# How an antibody meets a Chitinophaga lipocalin-like protein

The starting design is an antibody Fv that rests against its target mainly through the light chain. That target is a lipocalin-like domain-containing protein from Chitinophaga. Nothing here is measured in a lab: the structures and the effects of all substitutions are computed predictions.

Target sequence: MNSIYSLLVSSFLYLACTNAKPNQTNGKITGRWLPVKSVMSCVEDGKKTFDKTDSSFSPNDVMVFKDNGVLEDGGQRYEAYTIDLQTKQLTLQEGGGYGITFKIRTMNPEELVIFREDEEIFKNKKRQMKLEIYFRRI

Starting design: VH: QVQLVQSGAEVKKPGASVKVSCKASGFTFTDSYMHWVRQAPGQRLEWMGWINAGSGKTIYDAKFQGRVTITRDTSASTAYMELSSLRSEDTAVYYCARALELRLPLGVWGQGTLVTVSS VL: DIVMTQSPDSLAVSLGERATINCKSSQSSLLDKIGQSFSAWYQQKPGQPPKLLIYWLPLRSSGVPDRFSGSGSGTDFTLTISSLQAEDVAVYYCKQGLSHTTFGGGTKVEIK

A model of the two together, with the target as the first chain:
Amino acid sequence: MNSIYSLLVSSFLYLACTNAKPNQTNGKITGRWLPVKSVMSCVEDGKKTFDKTDSSFSPNDVMVFKDNGVLEDGGQRYEAYTIDLQTKQLTLQEGGGYGITFKIRTMNPEELVIFREDEEIFKNKKRQMKLEIYFRRI
Amino acid sequence: QVQLVQSGAEVKKPGASVKVSCKASGFTFTDSYMHWVRQAPGQRLEWMGWINAGSGKTIYDAKFQGRVTITRDTSASTAYMELSSLRSEDTAVYYCARALELRLPLGVWGQGTLVTVSS
Amino acid sequence: DIVMTQSPDSLAVSLGERATINCKSSQSSLLDKIGQSFSAWYQQKPGQPPKLLIYWLPLRSSGVPDRFSGSGSGTDFTLTISSLQAEDVAVYYCKQGLSHTTFGGGTKVEIK
Repeated sequence: MNSIYSLLVSSFLYLACTNAKPNQTNGKITGRWLPVKSVMSCVEDGKKTFDKTDSSFSPNDVMVFKDNGVLEDGGQRYEAYTIDLQTKQLTLQEGGGYGITFKIRTMNPEELVIFREDEEIFKNKKRQMKLEIYFRRI
Repeated sequence: QVQLVQSGAEVKKPGASVKVSCKASGFTFTDSYMHWVRQAPGQRLEWMGWINAGSGKTIYDAKFQGRVTITRDTSASTAYMELSSLRSEDTAVYYCARALELRLPLGVWGQGTLVTVSS
Repeated sequence: DIVMTQSPDSLAVSLGERATINCKSSQSSLLDKIGQSFSAWYQQKPGQPPKLLIYWLPLRSSGVPDRFSGSGSGTDFTLTISSLQAEDVAVYYCKQGLSHTTFGGGTKVEIK
């Protein structure tokens, strides 16, 4: 059974940049999800230095999340996932106990949006890197 | 300054083990993923595995599973790679390298440690 | 088992000319494409450890000249040296960002 979570306390940047609140997680992760685009961006000292969208996804990229924690990636590989609805985190795993963790921005019956941010110091300035992946339920 | 300093070259006989050290300085060791990469003479780079220096969790490439052990000593800011049951084809330069996050690149490399395996 | 296929194996380019090196994942699933987003390029000169050049697709590491650029989409990405210099003679390696992936086979770049 899905739980409805409180709105994330938005970052100052989120609130300052939009009138819209982040979507709450009000759907299920289970089902078939087709990626429709990904966006890679970088911000250095508050200034966006690049932004690249990739829409070259195909039916082979469909992810199937099953109720038992099984993830089918392209229908060929047997993988696992974990989801924590309180923290809004989704971890996609391969065998061997390693994976990649995303935050969930949107999860409703039709749309899934996940993102990941990484940060480092570059030439004594903060470099913030963001990857966003947009899915449609099918 | 940020650096990784490895132990010196080693000569081993087949069947022996070798343990190479990698001492970190200039960054918070426990925030790092410490990778080990080897390169046989004239060959490509070959990833062996990593350790999360904070948690101690390790992942090894399947080729080395059962023969490699990666450890660390957080109080000494040092990672170790031990390779057992050495063969002549294990002759290589062994590098340690640091990533700040699992998905970030190997930005800092040690100088390399030559391990020679000969009878 | 993700294989990183790098091409060409070797490349001879005249000084000041463009050099292009390609890297491709053997698998095309979404996890493979996510891994390519975190891909990096390394330069290795004889007797030296590898040096990070490009990461996170287009980002240059500190101290890397502007003539080095990275690009790509899906499972394919490239390293471009826009105007080859003598000091760029080296072997270049790609690596996907998934935790257990290996390096590409390397591309030796030489002056023609």

Numbering runs sequentially along each chain, not by an antibody scheme, and binder residues are marked heavy or light.

CDR-L1 sets light Leu30, Leu31 and Ile34 against hydrophobic residues on the target's strands, while light Asp32 and Lys33 form salt bridges with target Arg77 and Asp61. In CDR-L2, light Trp56 and Leu59 cover a patch around target Met40, Cys42 and Met129. The heavy chain makes a smaller footprint, mostly near target Tyr98 and Ile100.

## The hydrophobic strands and their polar edge

Does heavy L104N + light I34W hurt predicted binding? Yes, badly. Heavy Leu104 lies against target Met129, whereas the polar asparagine finds no lasting partner. Light Trp34 keeps the isoleucine's contacts with target Phe102 and Ile133 and adds Leu131, but the antibody shifts, possibly to accommodate the larger ring. The starting sequence remains the working design, the one on which candidates are built.

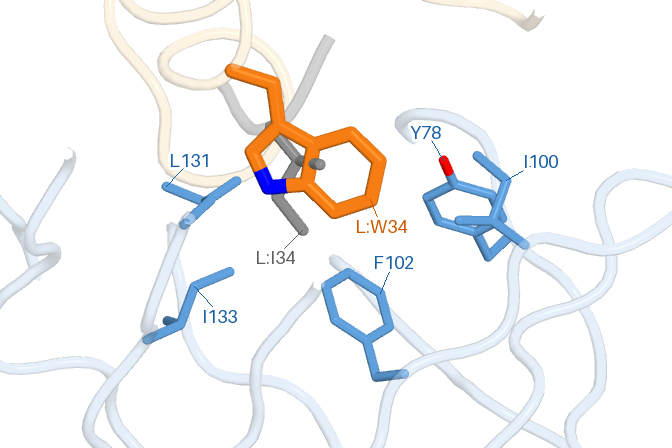
Light I34W near target Phe102, Leu131 and Ile133, with the old side chain gray, the new one orange and target residues blue. Here and below, any dashes link polar atoms that lie close in one sampled model; the text counts only contacts that most of the models share.

True or false: light Y55T + R60G is predicted to favor binding. False; it is strongly disfavored and is dropped. Light Tyr55 hydrogen-bonds to target Glu120 and Arg127, and the backbone of light Arg60 also bonds to that arginine. The candidate cannot be placed reliably on the target, so its contacts are unknown. Threonine may be too short to replace tyrosine, and glycine may loosen the loop.

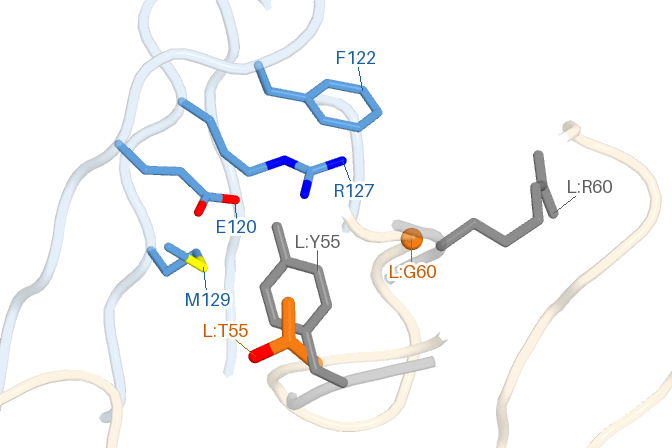
Light Y55T + R60G beside target Glu120, Phe122 and Arg127.

Is complex formation favored or disfavored by heavy L100N + light L59Q? Disfavored in the prediction, so the working design stands. Heavy Asn100 gains a hydrogen bond to target Asp118, where leucine only grazes the target. But light Leu59 spans target Cys42, Arg127 and Met129, and glutamine retains only the cysteine. Heavy Leu104 and light Leu57 also lose their methionine contacts, suggesting that lost packing outweighs the new bond.

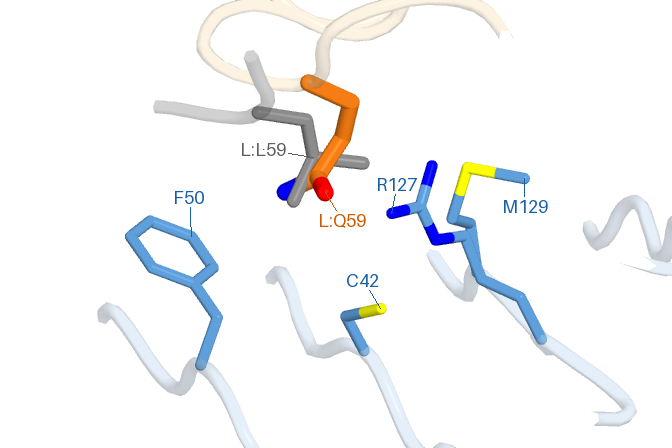
Light L59Q among target Cys42, Phe50, Arg127 and Met129.

Does heavy L104T + light I34L weaken or strengthen modelled binding? It weakens it, and neither substitution is kept. Heavy Thr104 gives up target Met129, while light Leu34 holds target Ile133 but loses Phe102. Leucine and isoleucine are the same size, so shape may matter here, although the heavy substitution could equally be responsible.

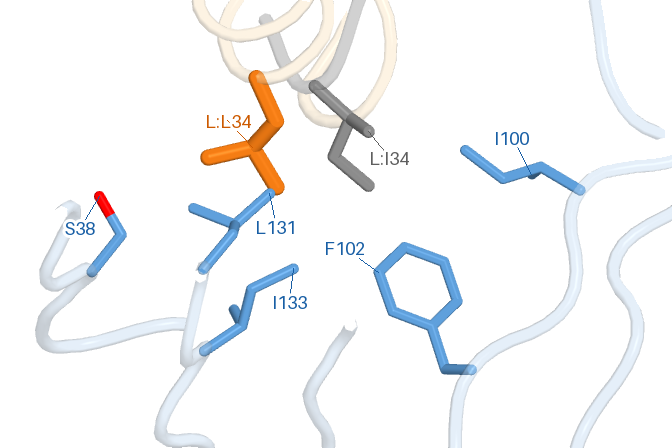
Light I34L with target Phe102, Leu131 and Ile133.

## Along the light-chain loops

Does light S29K + H100M hurt predicted binding? No, it is essentially unchanged, and the working design stays. Light Ser29 hydrogen-bonds to target Asp73 and Arg77; lysine instead leans on Asp73 and Tyr78, perhaps an even exchange. Light His100 only brushes target Glu94, and methionine makes no consistent contact.

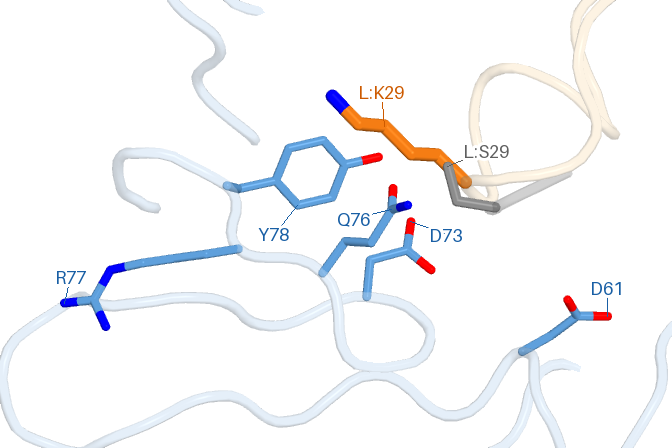
Light S29K near target Asp73, Arg77 and Tyr78.

True or false: light S61I + S62G is expected to favor binding. False; it comes out far worse and is set aside. Both light serines merely skim target Phe122, with Ser62 also near target Lys123, yet replacing them leaves no dependable bound arrangement. Such faint contacts do not explain the loss; an altered loop shape is one possibility.

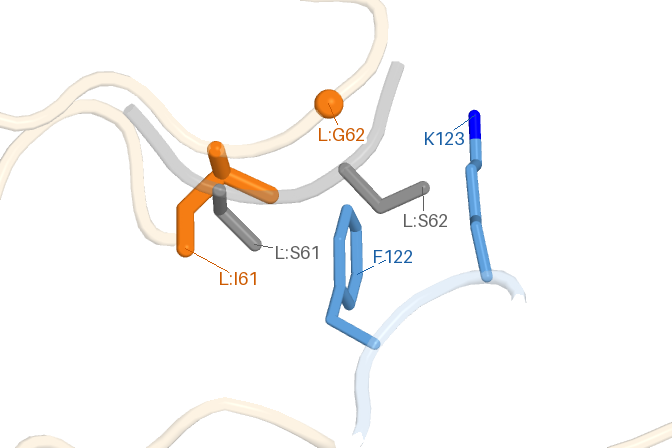
Light S61I + S62G beside target Phe122 and Lys123.

Is modelled complex formation favored or disfavored by light S37A + P58A? Favored, and both alanines enter the working design. Light Ala37 keeps serine's contact with target Met40 and adds Leu131, while light Ala58 meets target Phe50 as proline does. Nearby, light Gln36 gains a hydrogen bond to target Asp54. Removing a hydroxyl may suit this oily patch, and removing proline may let the loop settle, but their shares cannot be separated.

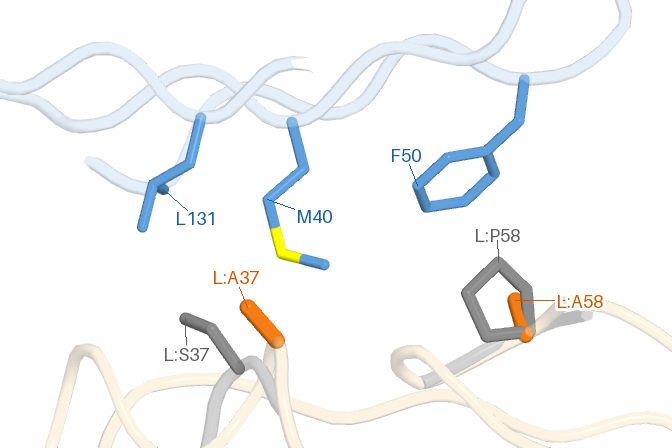
Light S37A + P58A with target Met40, Phe50 and Leu131.

Does light I34Y + W56N weaken or strengthen predicted binding? It weakens it sharply and is discarded. In the working design, light Ile34 touches target Leu131 and Ile133, and light Trp56 spreads across target Met40, Ser41, Phe50, Met129 and Lys130. No trustworthy complex emerges with the replacements. Small, polar asparagine is unlikely to cover the tryptophan's patch, and tyrosine may fit the isoleucine's site poorly.

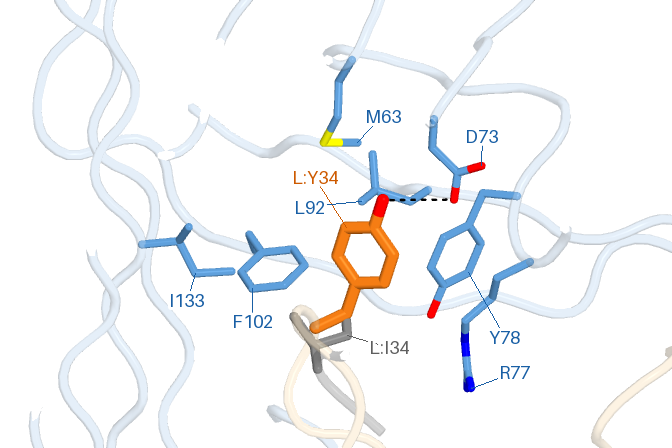
Light I34Y with target Met63, Tyr78, Phe102 and Ile133.

Does light I34F + L59V hurt computed binding? Yes, severely, so the working design is retained. Light Phe34 trades target Leu131 for Phe57 while keeping Ile133. The shorter light Val59 touches target Cys42 and Phe50 but no longer reaches Arg127 or Met129, and hydrogen bonds to target Asp54 disappear elsewhere. Both replacements are hydrophobic, so that property alone appears insufficient.

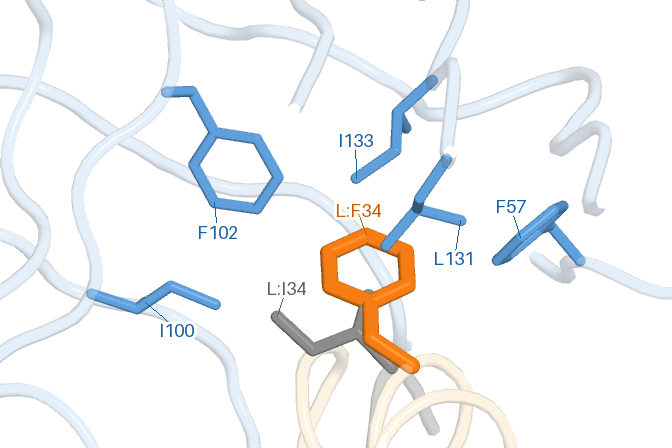
Light I34F near target Phe57, Leu131 and Ile133.

## Around the target's glycine-rich loop

True or false: light F38L + H100P is predicted to favor binding. True, and both substitutions carry forward. Light Pro100 settles against target Gly95 and Gly96, where histidine has no stable contact. Light Leu38 only grazes target Ile100, loosening the phenylalanine's contact, while the backbone of light Leu30 gains a hydrogen bond to target Asp73. Proline's compact ring may suit the exposed glycine backbone, though either substitution could drive the gain.

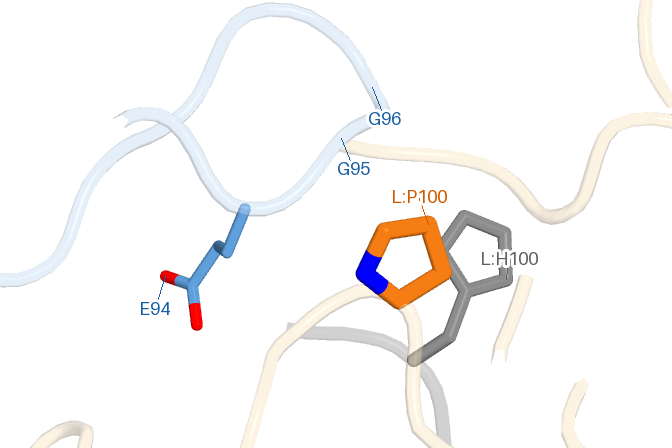
Light H100P beside target Glu94, Gly95 and Gly96.

Is complex formation favored or disfavored by heavy E101H + R103F? Favored, by the prediction, and the pair joins the working design. Heavy Glu101 sits near target Asp118 and heavy Arg103 near target Arg116, each facing a like charge. Histidine only brushes the aspartate, and phenylalanine lies against target Gly99 and Ile100. Relief from repulsion plausibly outweighs losing the arginine's salt bridge to target Glu94 and its hydrogen bond to the Gly99 backbone.

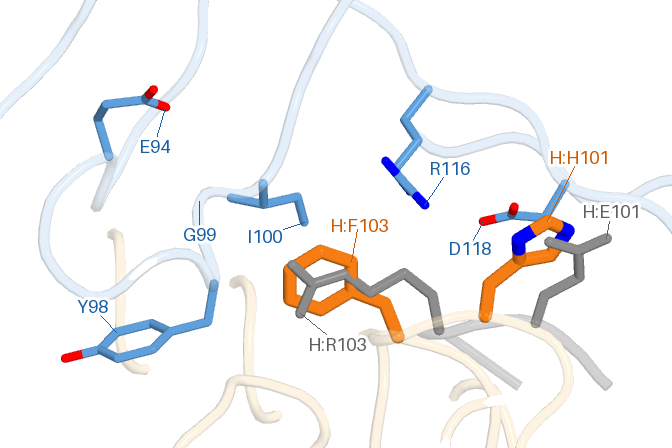
Heavy E101H + R103F with target Glu94, Gly99, Ile100, Arg116 and Asp118.

## The surfaces near target Asp73 and Glu119

Does light S29N + L31F weaken or strengthen expected binding? It weakens it greatly and is not adopted. Light Asn29 touches target Gly75 in place of serine's hydrogen bond to Asp73. Light Phe31 keeps target Met63 and Leu92 and reaches Tyr78 and Phe102, but the backbone bonds from light residues 30 and 31 to target Asp73 vanish. The ring may push the loop away from that anchor.

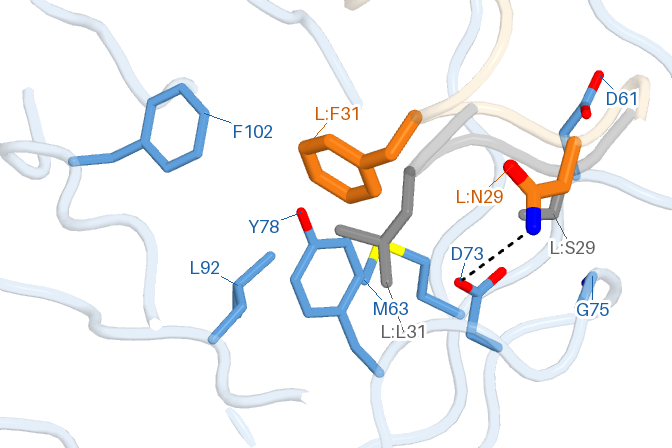
Light S29N + L31F among target Met63, Asp73, Gly75 and Leu92.

Does heavy L100K + light S99E hurt predicted binding? No, it stays about level, and the working design is unchanged. Both original residues are only marginally in contact. Heavy Lys100 now hydrogen-bonds to the backbone of target Glu119, and light Glu99 rests on target Tyr98. Losses elsewhere, including the bond from light Leu30 to target Asp73, may cancel those gains.

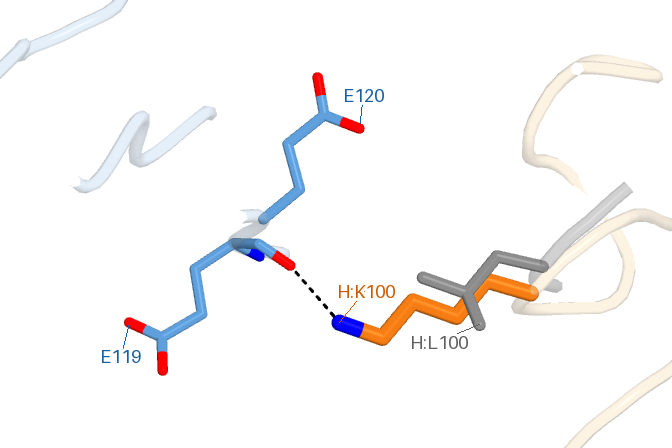
Heavy L100K beside target Glu119 and Glu120.

True or false: light L31F + S99E would favor modelled binding. False; it is heavily disfavored and is left out. Light Glu99 gains a backbone hydrogen bond with target Arg77, but light Phe31 again loses leucine's bond to target Asp73, and light Gln27 and Ser29 lose hydrogen bonds too. Phenylalanine is the likelier cause, since it accompanies a large loss with either partner, whereas light S99E also appears in a neutral candidate.

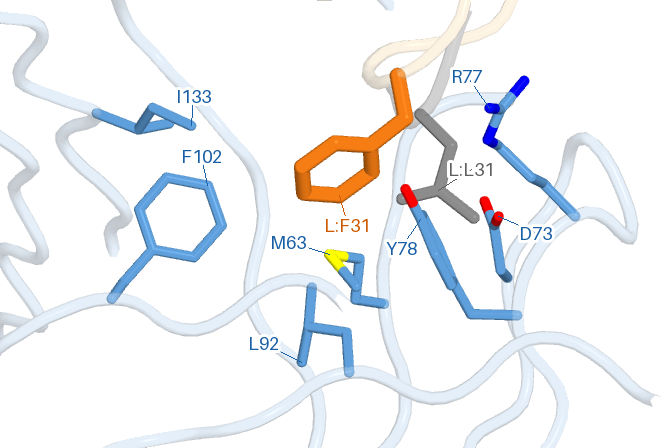
Light L31F among target Met63, Asp73, Tyr78, Leu92 and Phe102.

## The whole interface

The best design combines heavy E101H + R103F with light S37A + F38L + P58A + H100P. It is predicted to bind far better than the starting design, with a confidently modelled interface.

Final design: VH: QVQLVQSGAEVKKPGASVKVSCKASGFTFTDSYMHWVRQAPGQRLEWMGWINAGSGKTIYDAKFQGRVTITRDTSASTAYMELSSLRSEDTAVYYCARALHLFLPLGVWGQGTLVTVSS VL: DIVMTQSPDSLAVSLGERATINCKSSQSSLLDKIGQALSAWYQQKPGQPPKLLIYWLALRSSGVPDRFSGSGSGTDFTLTISSLQAEDVAVYYCKQGLSPTTFGGGTKVEIK

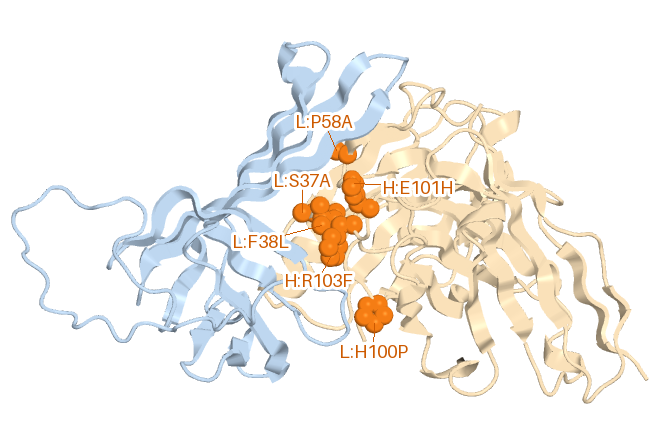
The final complex, with the target pale blue, the binder pale orange and side chains that differ from the start as orange spheres.

Because substitutions come in pairs, preferences at single positions are inferences. The predictions favor closely fitted hydrophobic side chains on the target's strands: light Leu30, Leu31, Ile34, Trp56 and Leu59, with small alanines at light 37 and 58. Around them, they favor keeping the polar anchors: light Ser29 and the neighboring backbone to target Asp73, light Asp32 to target Arg77, light Lys33 to target Asp61, and light Tyr55 to target Glu120 and Arg127. Near target Tyr98 and Ile100, they favor proline at light 100 and phenylalanine at heavy 103.

The same predictions argue against aromatic rings at light 31 or 34, shorter or polar replacements at light 56, light 59 or heavy 104, and disturbing light residues 60 to 62. They also suggest keeping like charges away from target Arg116 and Asp118.